Designing a nanobody against an ABM domain-containing protein

The target is an ABM domain-containing protein from Roseobacteraceae: MKDIVAKTEPITIVVQFQTKPGQQDHAKEVVNRILRDVLAEEGNVNVQMFQDPDDPTKFLFIETFVSKAAETAHTQTPHMQRFYQEIAEPLDGESTLAYWRPYGLFEGAGARTVDFDLPN

The starting nanobody, numbered sequentially along its chain, is: EVQLVESGGGLVQAGGSLRLSCAASGFTVAFHEITWYRQAPGKEREWVAAILPMGITNYADSVKGRFTISRDNSKNTVYLQMNSLKPEDTAVYYCNVELVDSGGELVDYWGQGTQVTVSS

This is the structural model for those sequences.
């Protein structure tokens, strides 16, 4: 619903995709190649990445940007254009993307005790 | 130079079909959200359908099940297949892409439009 999204306010995208059977590690490698560059984008607020605990081929990404312009600029980066080309092979079926208006983003006390390694 | 050129419009009887084309230059359609809009005389421009990277498609409720958006990356072209056409589908159809320019500003690019007329 592109027309109803405020273009100057922060925006969150929720992306779901599924891989072909046995291709989930390939898809993770494709994601890992761009994660540092995505986090370094001026307009990136954060990235959360999820894998379905019962179906390892299903993924959910939640990404927040400072504005619609930042989200659009993200898609124009060389690293994202490479991602779109590389992810095509392991993908299975149609993916989904929904726009959300973030109204709060907070870190709880437990965040200091959980560590996820950035890929090389 | 970013350009979008619509074609494929015409006069068709109710129940008929048309396939619209949006030929793009100056950017790669596979990496961006390409949207079809329509505008009937005296009415506001109405969002119709969109195709995004990763095979994502979205449709307005009024066209869901009758219209299909697709992309041919080798021709850098997006299509709108319109089936089971109704007189209320009569409009000028425009394709659109929103990009960030060199100054960091979000800019909408529009084609010239193509007329679709559905007779009863």
């Amino acid at each position: 619903m592109k027309d109803i999204v405020a273009k100057t306010e922060p925006i969150t995208i929720v992306v779901q995709f599924q891989t072909k059977p046995g291709q989930q590690d390939h898809a993770k490698e494709v994601v890992n190649r761009i994660l540092r560059d995505v986090l370094a984008e001026e307009g990136n607020v954060n990235v959360q990445m999820f894998q379905d605990p019962d179906d390892p081929t299903k993924f959910l990404f939640i990404e927040t940007f400072v504005s619609k312009a930042a989200e659009t600029a993200h898609t124009q980066t060389p690293h994202m254009q490479r991602f779109y080309q590389e992810i095509a092979e392991p993908l299975d079926g149609e993916s989904t993307l929904a726009y959300w208006r973030p109204y709060g983003l907070f870190e709880g006390a437990g965040a200091r005790t959980v560590d996820f390694d950035l890929p090389n | 130079e970013v350009q979008l050129v619509e074609s494929g419009g015409g006069l068709v009887q109710a129940g008929g079909s048309l396939r619209l084309s949006c030929a793009a230059s100056g950017f790669t359609v596979a990496f961006h959200e390409i949207t079809w809009y329509r505008q009937a005389p005296g009415k506001e421009r109405e969002w119709v359908a969109a195709i995004l990277p990763m095979g994502i498609t979205n449709y307005a409720d009024s066209v869901k099940g009758r219209f299909t958006i697709s992309r041919d990356n080798s021709k850098n072209t997006v299509y709108l297949q319109m089936n089971s056409l109704k007189p209320e589908d009569t409009a000028v159809y425009y394709c659109n892409v929103e990009l960030v320019d060199s100054g960091g500003e979000l800019v909408d690019y529009w084609g010239q439009g193509t007329q679709v007329t559905v007779s009863s």

All structures and effects here come from comparing computed models of the interface, and none is measured.

Problem: If we make L52E and T57I in the binder's CDR2, do we lose affinity?

Solution: Yes, predicted affinity falls sharply. Binder L52 rests against target L97, whereas glutamate only grazes target L97 and Y99. Position 57 loses its faint contact with target E94, and binder M54 loses its backbone hydrogen bond to target S95. A charge may be unwelcome beside this hydrophobic strand surface, though the edits are not tested separately here. The starting design stays.

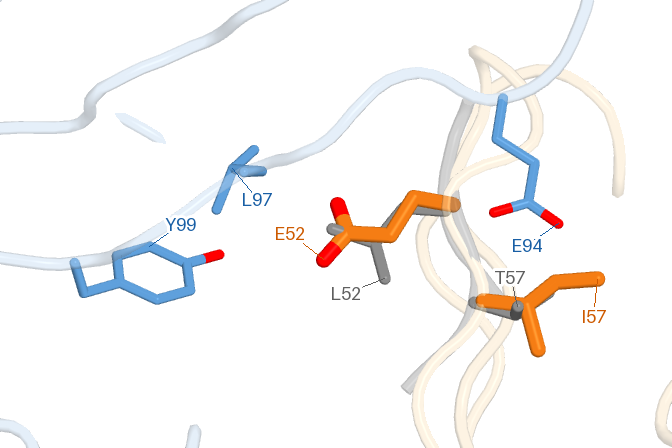
L52E and T57I near target E94, L97 and Y99, with old side chains gray, new ones orange and target residues blue. Only one of the repeated predictions is pictured each time, with dashes for its possible hydrogen bonds; the text counts only contacts that most of the models share.

Problem: Is the L52M, L106Q mutant an improvement over the best design so far?

Solution: No, it is a predicted step backward. Methionine gives up the contact with target L97. In CDR3, L106 lies against target K7, K68, A69 and T72, while glutamine packs only against T72 and hydrogen-bonds to the A69 backbone. Binder V100 also trades target A69 and T72 for Q76. New hydrogen bonds apparently do not repay the lost packing, and both leucines stay.

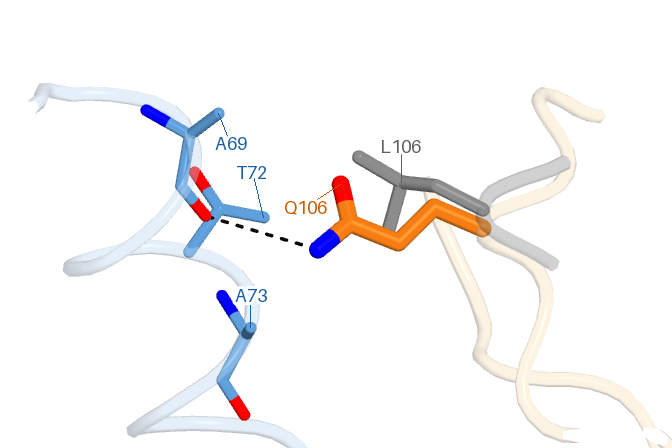
L106Q near target A69, T72 and A73, with the old binder laid onto the new pose.

Problem: How do A30F, F31Y and T57I affect this binder compared with the best design so far?

Solution: The mutant is predicted to outperform it. In CDR1, A30 has no lasting contact, but phenylalanine reaches Y84 and Q85 on a target helix. Binder Y31 preserves the ring packing against target Q81, Y84 and Q85 and adds a hydrogen bond to Q85. Position 57 still only brushes target E94, so fuller coverage of the helix is the likely benefit. All three edits are carried forward.

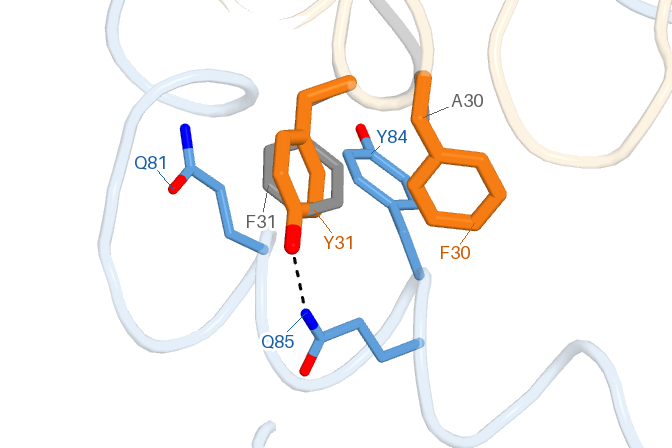
A30F and F31Y beside target Q81, Y84 and Q85.

Problem: Is the CDR1 pair Y31R and H32Y harmful or helpful?

Solution: Neither, according to the prediction. Arginine packs against and hydrogen-bonds to target Q81, but lets go of Y84 and Q85. Tyrosine at 32 keeps the histidine's contact with target Q76 and extends to Q81. Elsewhere, binder E98 gains a backbone hydrogen bond to target Q76, while binder F30 loses target Q85. Gains and losses seem to cancel, and neither edit is kept.

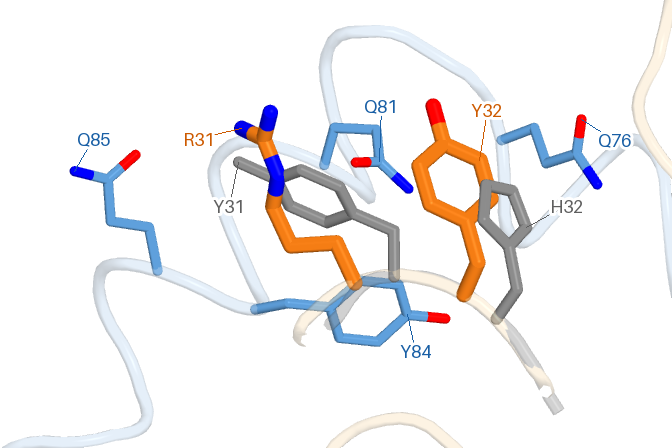
Y31R and H32Y beside target Q76, Q81, Y84 and Q85.

Problem: I'm deciding whether to order the F30M, Y31F, N58Q mutant. Does it bind better or worse than the best design so far?

Solution: Neither, predicted binding is about the same. Methionine at 30 holds target Q85 but not Y84, and phenylalanine at 31 lacks the hydroxyl to hydrogen-bond with Q85. In CDR2, the longer glutamine at 58 turns a glancing contact into a hydrogen bond with the backbone of target L97. That may offset the CDR1 losses. The edits are not adopted.

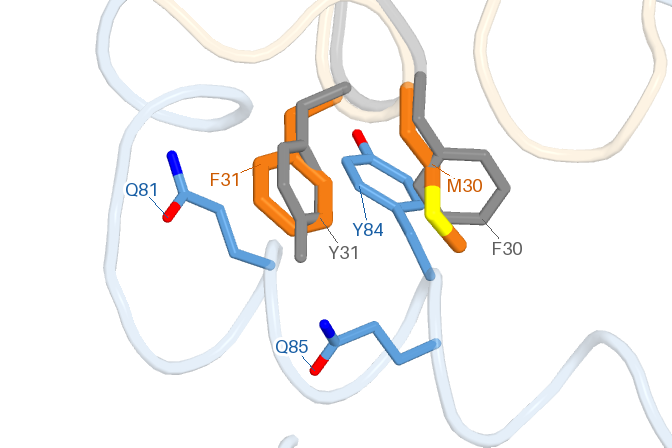
F30M and Y31F beside target Q81, Y84 and Q85.

Problem: Do P53L and G55S in CDR2 reduce the binder's affinity for the target?

Solution: Yes, they greatly reduce predicted affinity. Beforehand, binder P53 sits against target Y84, and G55 lightly meets target E94 and S95. The mutant cannot be placed reliably, so its contacts offer no explanation. Rigid proline and flexible glycine often set the shape of a turn, and replacing them may distort this one. Both edits are dropped.

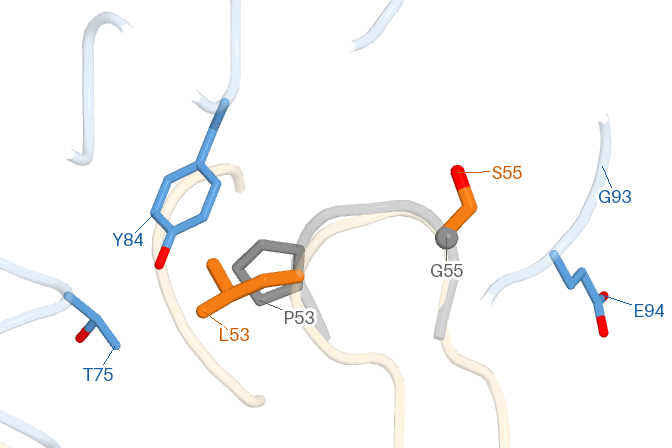
P53L and G55S with target T75, Y84, G93 and E94.

Problem: If we make Y31E, G55S and I56K, do we lose affinity?

Solution: Yes, computed affinity falls steeply. The edits remove the ring that covers target Q81, Y84 and Q85, and the isoleucine that lies along target S95, T96 and L97. Charged side chains may be poor substitutes for that packing, and G55S is shared with the previous mutant. With no trustworthy model of the new complex, the cause remains open. Nothing is carried forward.

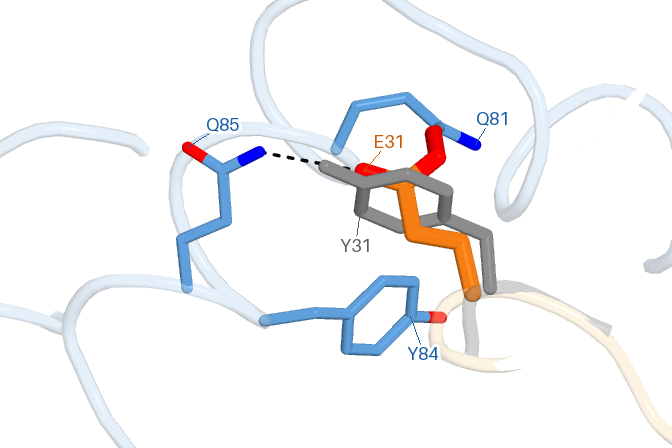
Y31E with target Q81, Y84 and Q85.

Problem: Is the P53V, L99S, L106F mutant an improvement over the best design so far?

Solution: No, it is a large step backward in the prediction. Valine at 53 still meets target Y84. In CDR3, serine at 99 loses the packing against target Q76, and phenylalanine at 106 keeps target A69 and T72 but loses K7 and K68. New polar contacts appear, including a salt bridge from binder E33 to target K68, but binder M54 and V100 lose their backbone hydrogen bonds. Such scattered changes suggest that the loops sit differently. The mutant is set aside.

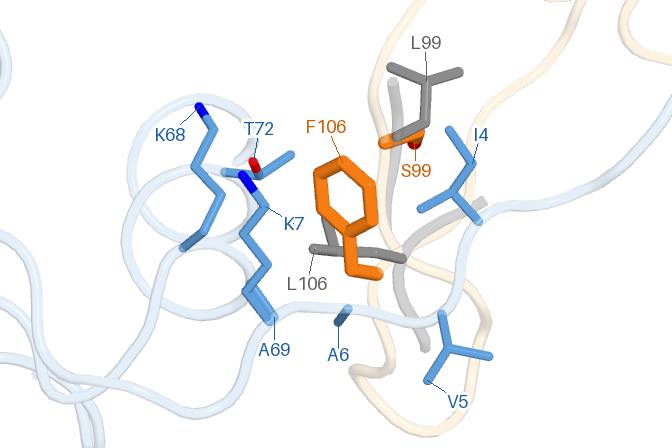
L106F and L99S near target K7, K68, A69 and T72.

Problem: How do Y31P and I56A affect this binder compared with the best design so far?

Solution: The mutant is expected to underperform it. Proline at 31 retains target Q81 and Y84, but loses both the packing and the hydrogen bond with Q85. Alanine at 56 reaches only target T96, where isoleucine spans S95 to L97. The smaller side chains probably leave too much surface uncovered, and Y31 and I56 stay in the binder.

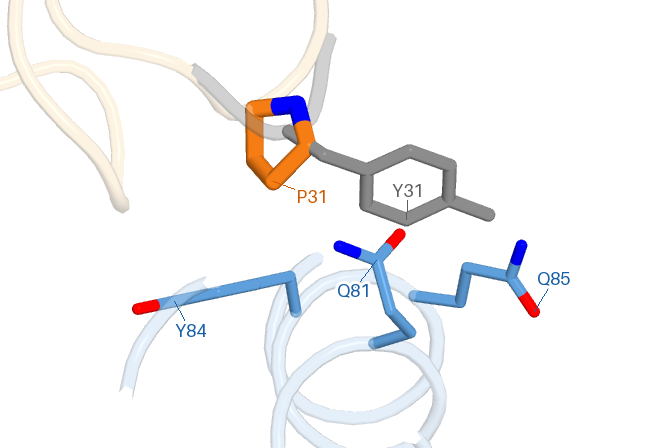
Y31P beside target Q81, Y84 and Q85.

Problem: Is the combination of G55R and G103E harmful or helpful?

Solution: Helpful, the prediction suggests. Glycine at 55 only skims target E94 and S95. Arginine hydrogen-bonds to the backbone of target A88, L91 and G93, leans on L91, and pairs its own backbone with that of S95. Its long side chain ends in hydrogen-bond donors, which suit the carbonyls exposed where a helix gives way to a loop. Position 103 in CDR3 makes no stable contact before or after, so arginine is the likelier cause, although it is not tested alone. Both edits are kept.

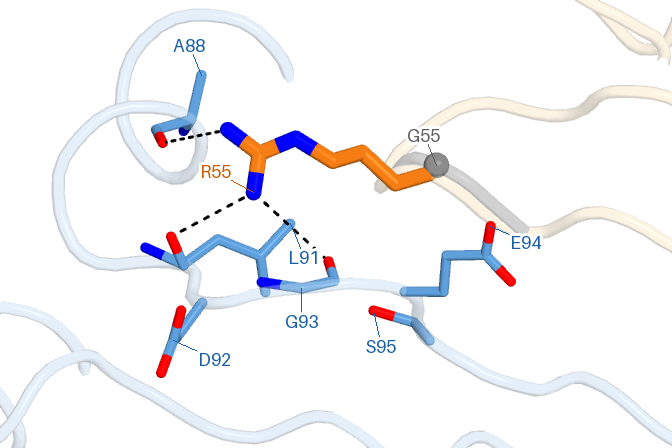
G55R beside target A88 and the stretch from L91 to S95.

Problem: I'm considering ordering the N58Q, L99F, D101N mutant. Does it bind better or worse than the best design so far?

Solution: Better; modelled binding improves. Glutamine at 58 again reaches the backbone of target L97 with a hydrogen bond. In CDR3, phenylalanine at 99 touches target Q76 less than leucine does, and position 101 stays clear of the target. Binder E98 gains a backbone hydrogen bond to target Q76, while binder V100 loses target A69. The added hydrogen bonds plausibly explain the gain, but no single edit can be credited. All three are carried forward.

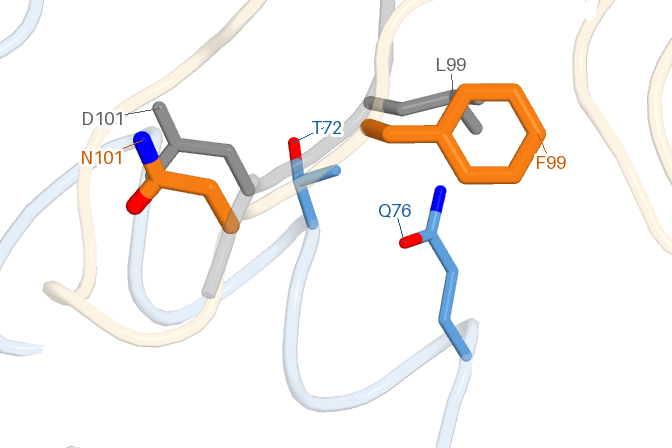
L99F and D101N near target T72 and Q76.

Problem: Do E98L and F99E in CDR3 reduce the binder's affinity for the target?

Solution: Yes, they reduce the expected affinity. Binder E98 forms a salt bridge with target K7 and a backbone hydrogen bond to target Q76. Leucine loses both and makes only slight contacts. The new glutamate at 99 merely grazes target T72 and Q76, so moving the negative charge along by one residue apparently cannot replace the pairing with lysine. Neither edit is retained.

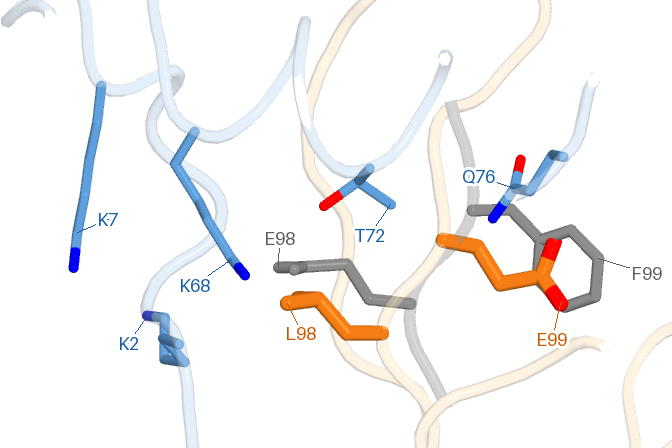
E98L and F99E near target K2, K7, K68, T72 and Q76.

Problem: If we make Y31F, L52F and I56L, do we lose affinity?

Solution: Yes, predicted affinity falls. Phenylalanine at 31 keeps its packing but loses the hydrogen bond to target Q85. Phenylalanine at 52 firms up what is now a faint contact with target L97, and leucine at 56 meets the same residues as isoleucine. Binder R55 gains packing against target G93 but loses its hydrogen bond to A88. The lost hydrogen bonds may matter, though the contacts explain this result only in part. The edits are discarded.

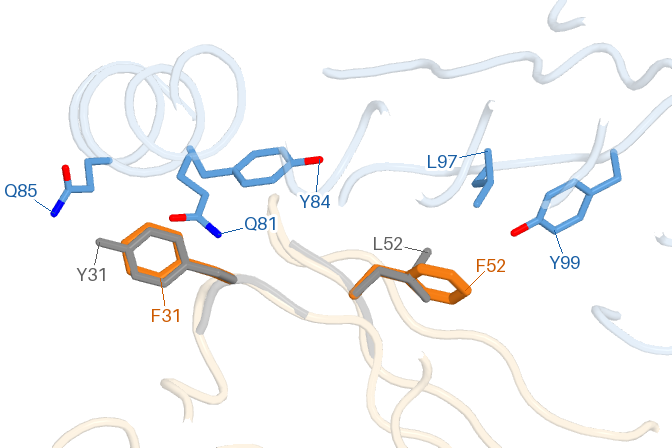
Y31F and L52F with target Q81, Y84, Q85, L97 and Y99.

Problem: Is the F30T, R55Y mutant an improvement over the best design so far?

Solution: No, it is computed to be a step backward. Threonine at 30 loses the ring's contacts with target Y84 and Q85. Tyrosine at 55 lies against target L91 and E94 and keeps the backbone pairing with S95, but lacks arginine's hydrogen bonds to A88, L91 and G93. Either loss could account for the decline, and the binder keeps F30 and R55.

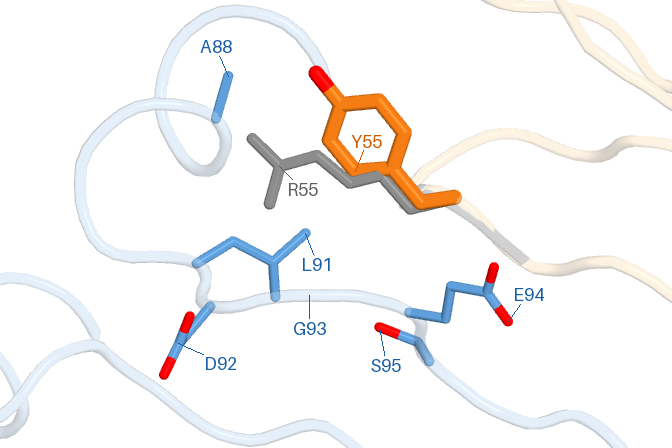
R55Y beside target A88 and the stretch from L91 to S95.

Problem: How do Y31M, R55F and E98W affect this binder compared with the best design so far?

Solution: The mutant is predicted to underperform it by a wide margin. Methionine at 31 loses target Y84 and the hydrogen bond to Q85. Phenylalanine at 55 rests on target G93 and E94, but its ring has no donors to replace those of arginine. Tryptophan at 98 exchanges the salt bridge with target K7 for packing against V5. Nonpolar contact seems a poor trade for these polar interactions, and none of the edits is kept.

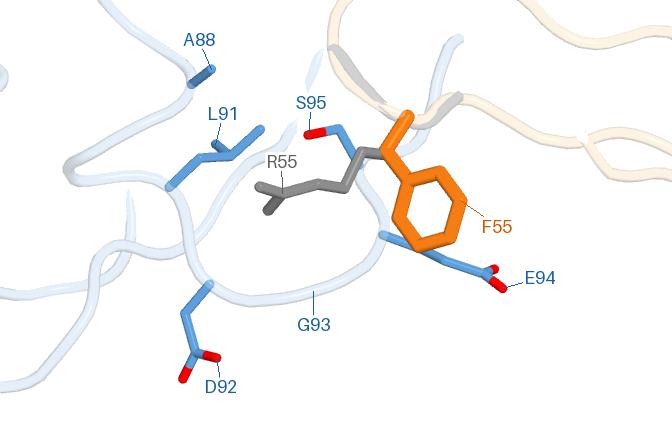
R55F near target A88, L91, G93, E94 and S95.

Problem: Are R55L, Q58L and F99N together harmful or helpful?

Solution: Very harmful, going by the prediction. Leucine at 55 packs against target E94 and keeps the backbone pairing with S95, but the hydrogen bonds to A88, L91 and G93 disappear. Leucine at 58 likewise cannot bond to the backbone of target L97. Position 99 remains marginal, though binder E98 loses its backbone hydrogen bond to target Q76. Leaving the target's backbone without its polar partners is probably costly. The best design so far is unchanged.

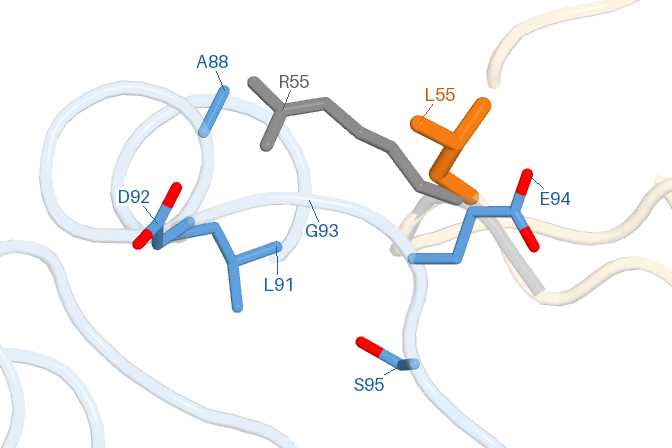
R55L near target A88, L91, G93, E94 and S95.

Problem: I'm deciding whether to order the Y31F, P53E, R55S mutant. Does it bind better or worse than the best design so far?

Solution: Much worse; predicted binding drops heavily. Serine at 55 is short and only brushes target G93, E94 and S95, while phenylalanine at 31 again forgoes the hydrogen bond to target Q85. Glutamate at 53 still contacts target Y84, but brings a charge and removes proline's restraint on the loop. Losing the arginine network probably contributes, although the effects cannot be separated. These edits are not adopted.

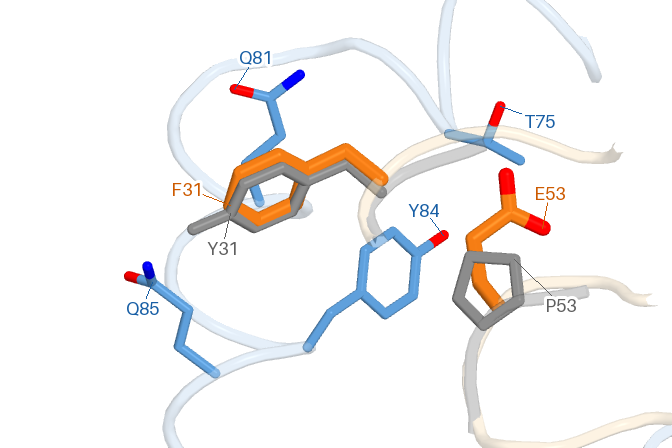
Y31F and P53E near target T75, Q81, Y84 and Q85.

The best design overall carries A30F, F31Y, G55R, T57I, N58Q, L99F, D101N and G103E. It is predicted to bind far better than the starting nanobody, and its interface is modelled with confidence.

Its sequence is: EVQLVESGGGLVQAGGSLRLSCAASGFTVFYHEITWYRQAPGKEREWVAAILPMRIIQYADSVKGRFTISRDNSKNTVYLQMNSLKPEDTAVYYCNVEFVNSEGELVDYWGQGTQVTVSS

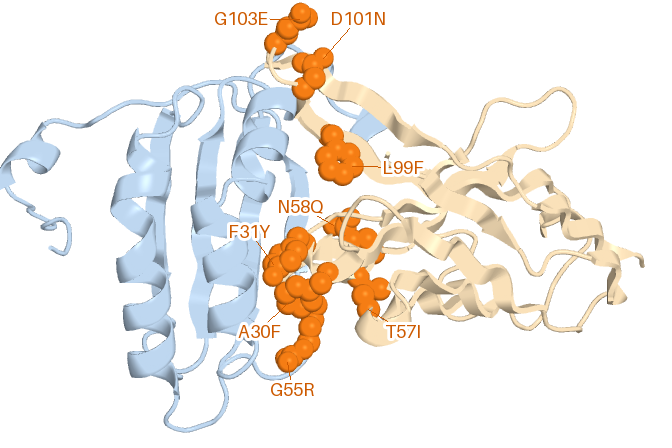
The whole final complex, with the target pale blue, the binder pale orange and side chains that differ from the start as orange spheres.

Against the target helix bearing Q81, Y84 and Q85, the predictions favor aromatic rings in CDR1: phenylalanine at 30, and tyrosine at 31 for its added hydrogen bond. There is some latitude, since mutants with M30 and F31, or with R31, hold level when other edits add contacts.

In CDR2, they favor hydrogen-bond donors that reach the target's backbone, namely arginine at 55 for target A88, L91 and G93, and glutamine at 58 for target L97. Nonpolar packing surrounds these, with binder P53 on target Y84, binder I56 along the target strand, and the never-edited binder M54 among target F17, F83, Y84 and L91. In CDR3, they favor an acid at 98, which joins binder D108 in pairing with target K7, and the aliphatic V100 and L106 against the target helix around T72. The edits at binder positions 57, 99, 101 and 103 arrive alongside others and have no demonstrated benefit of their own.

The predictions argue against trading binder R55, Q58 or E98 for hydrophobic bulk, shrinking positions 30 or 56 to small side chains, and replacing L52, P53 or L106. Each of those changes appears only in combination, so the warnings are firmer for the whole mutants than for any one edit.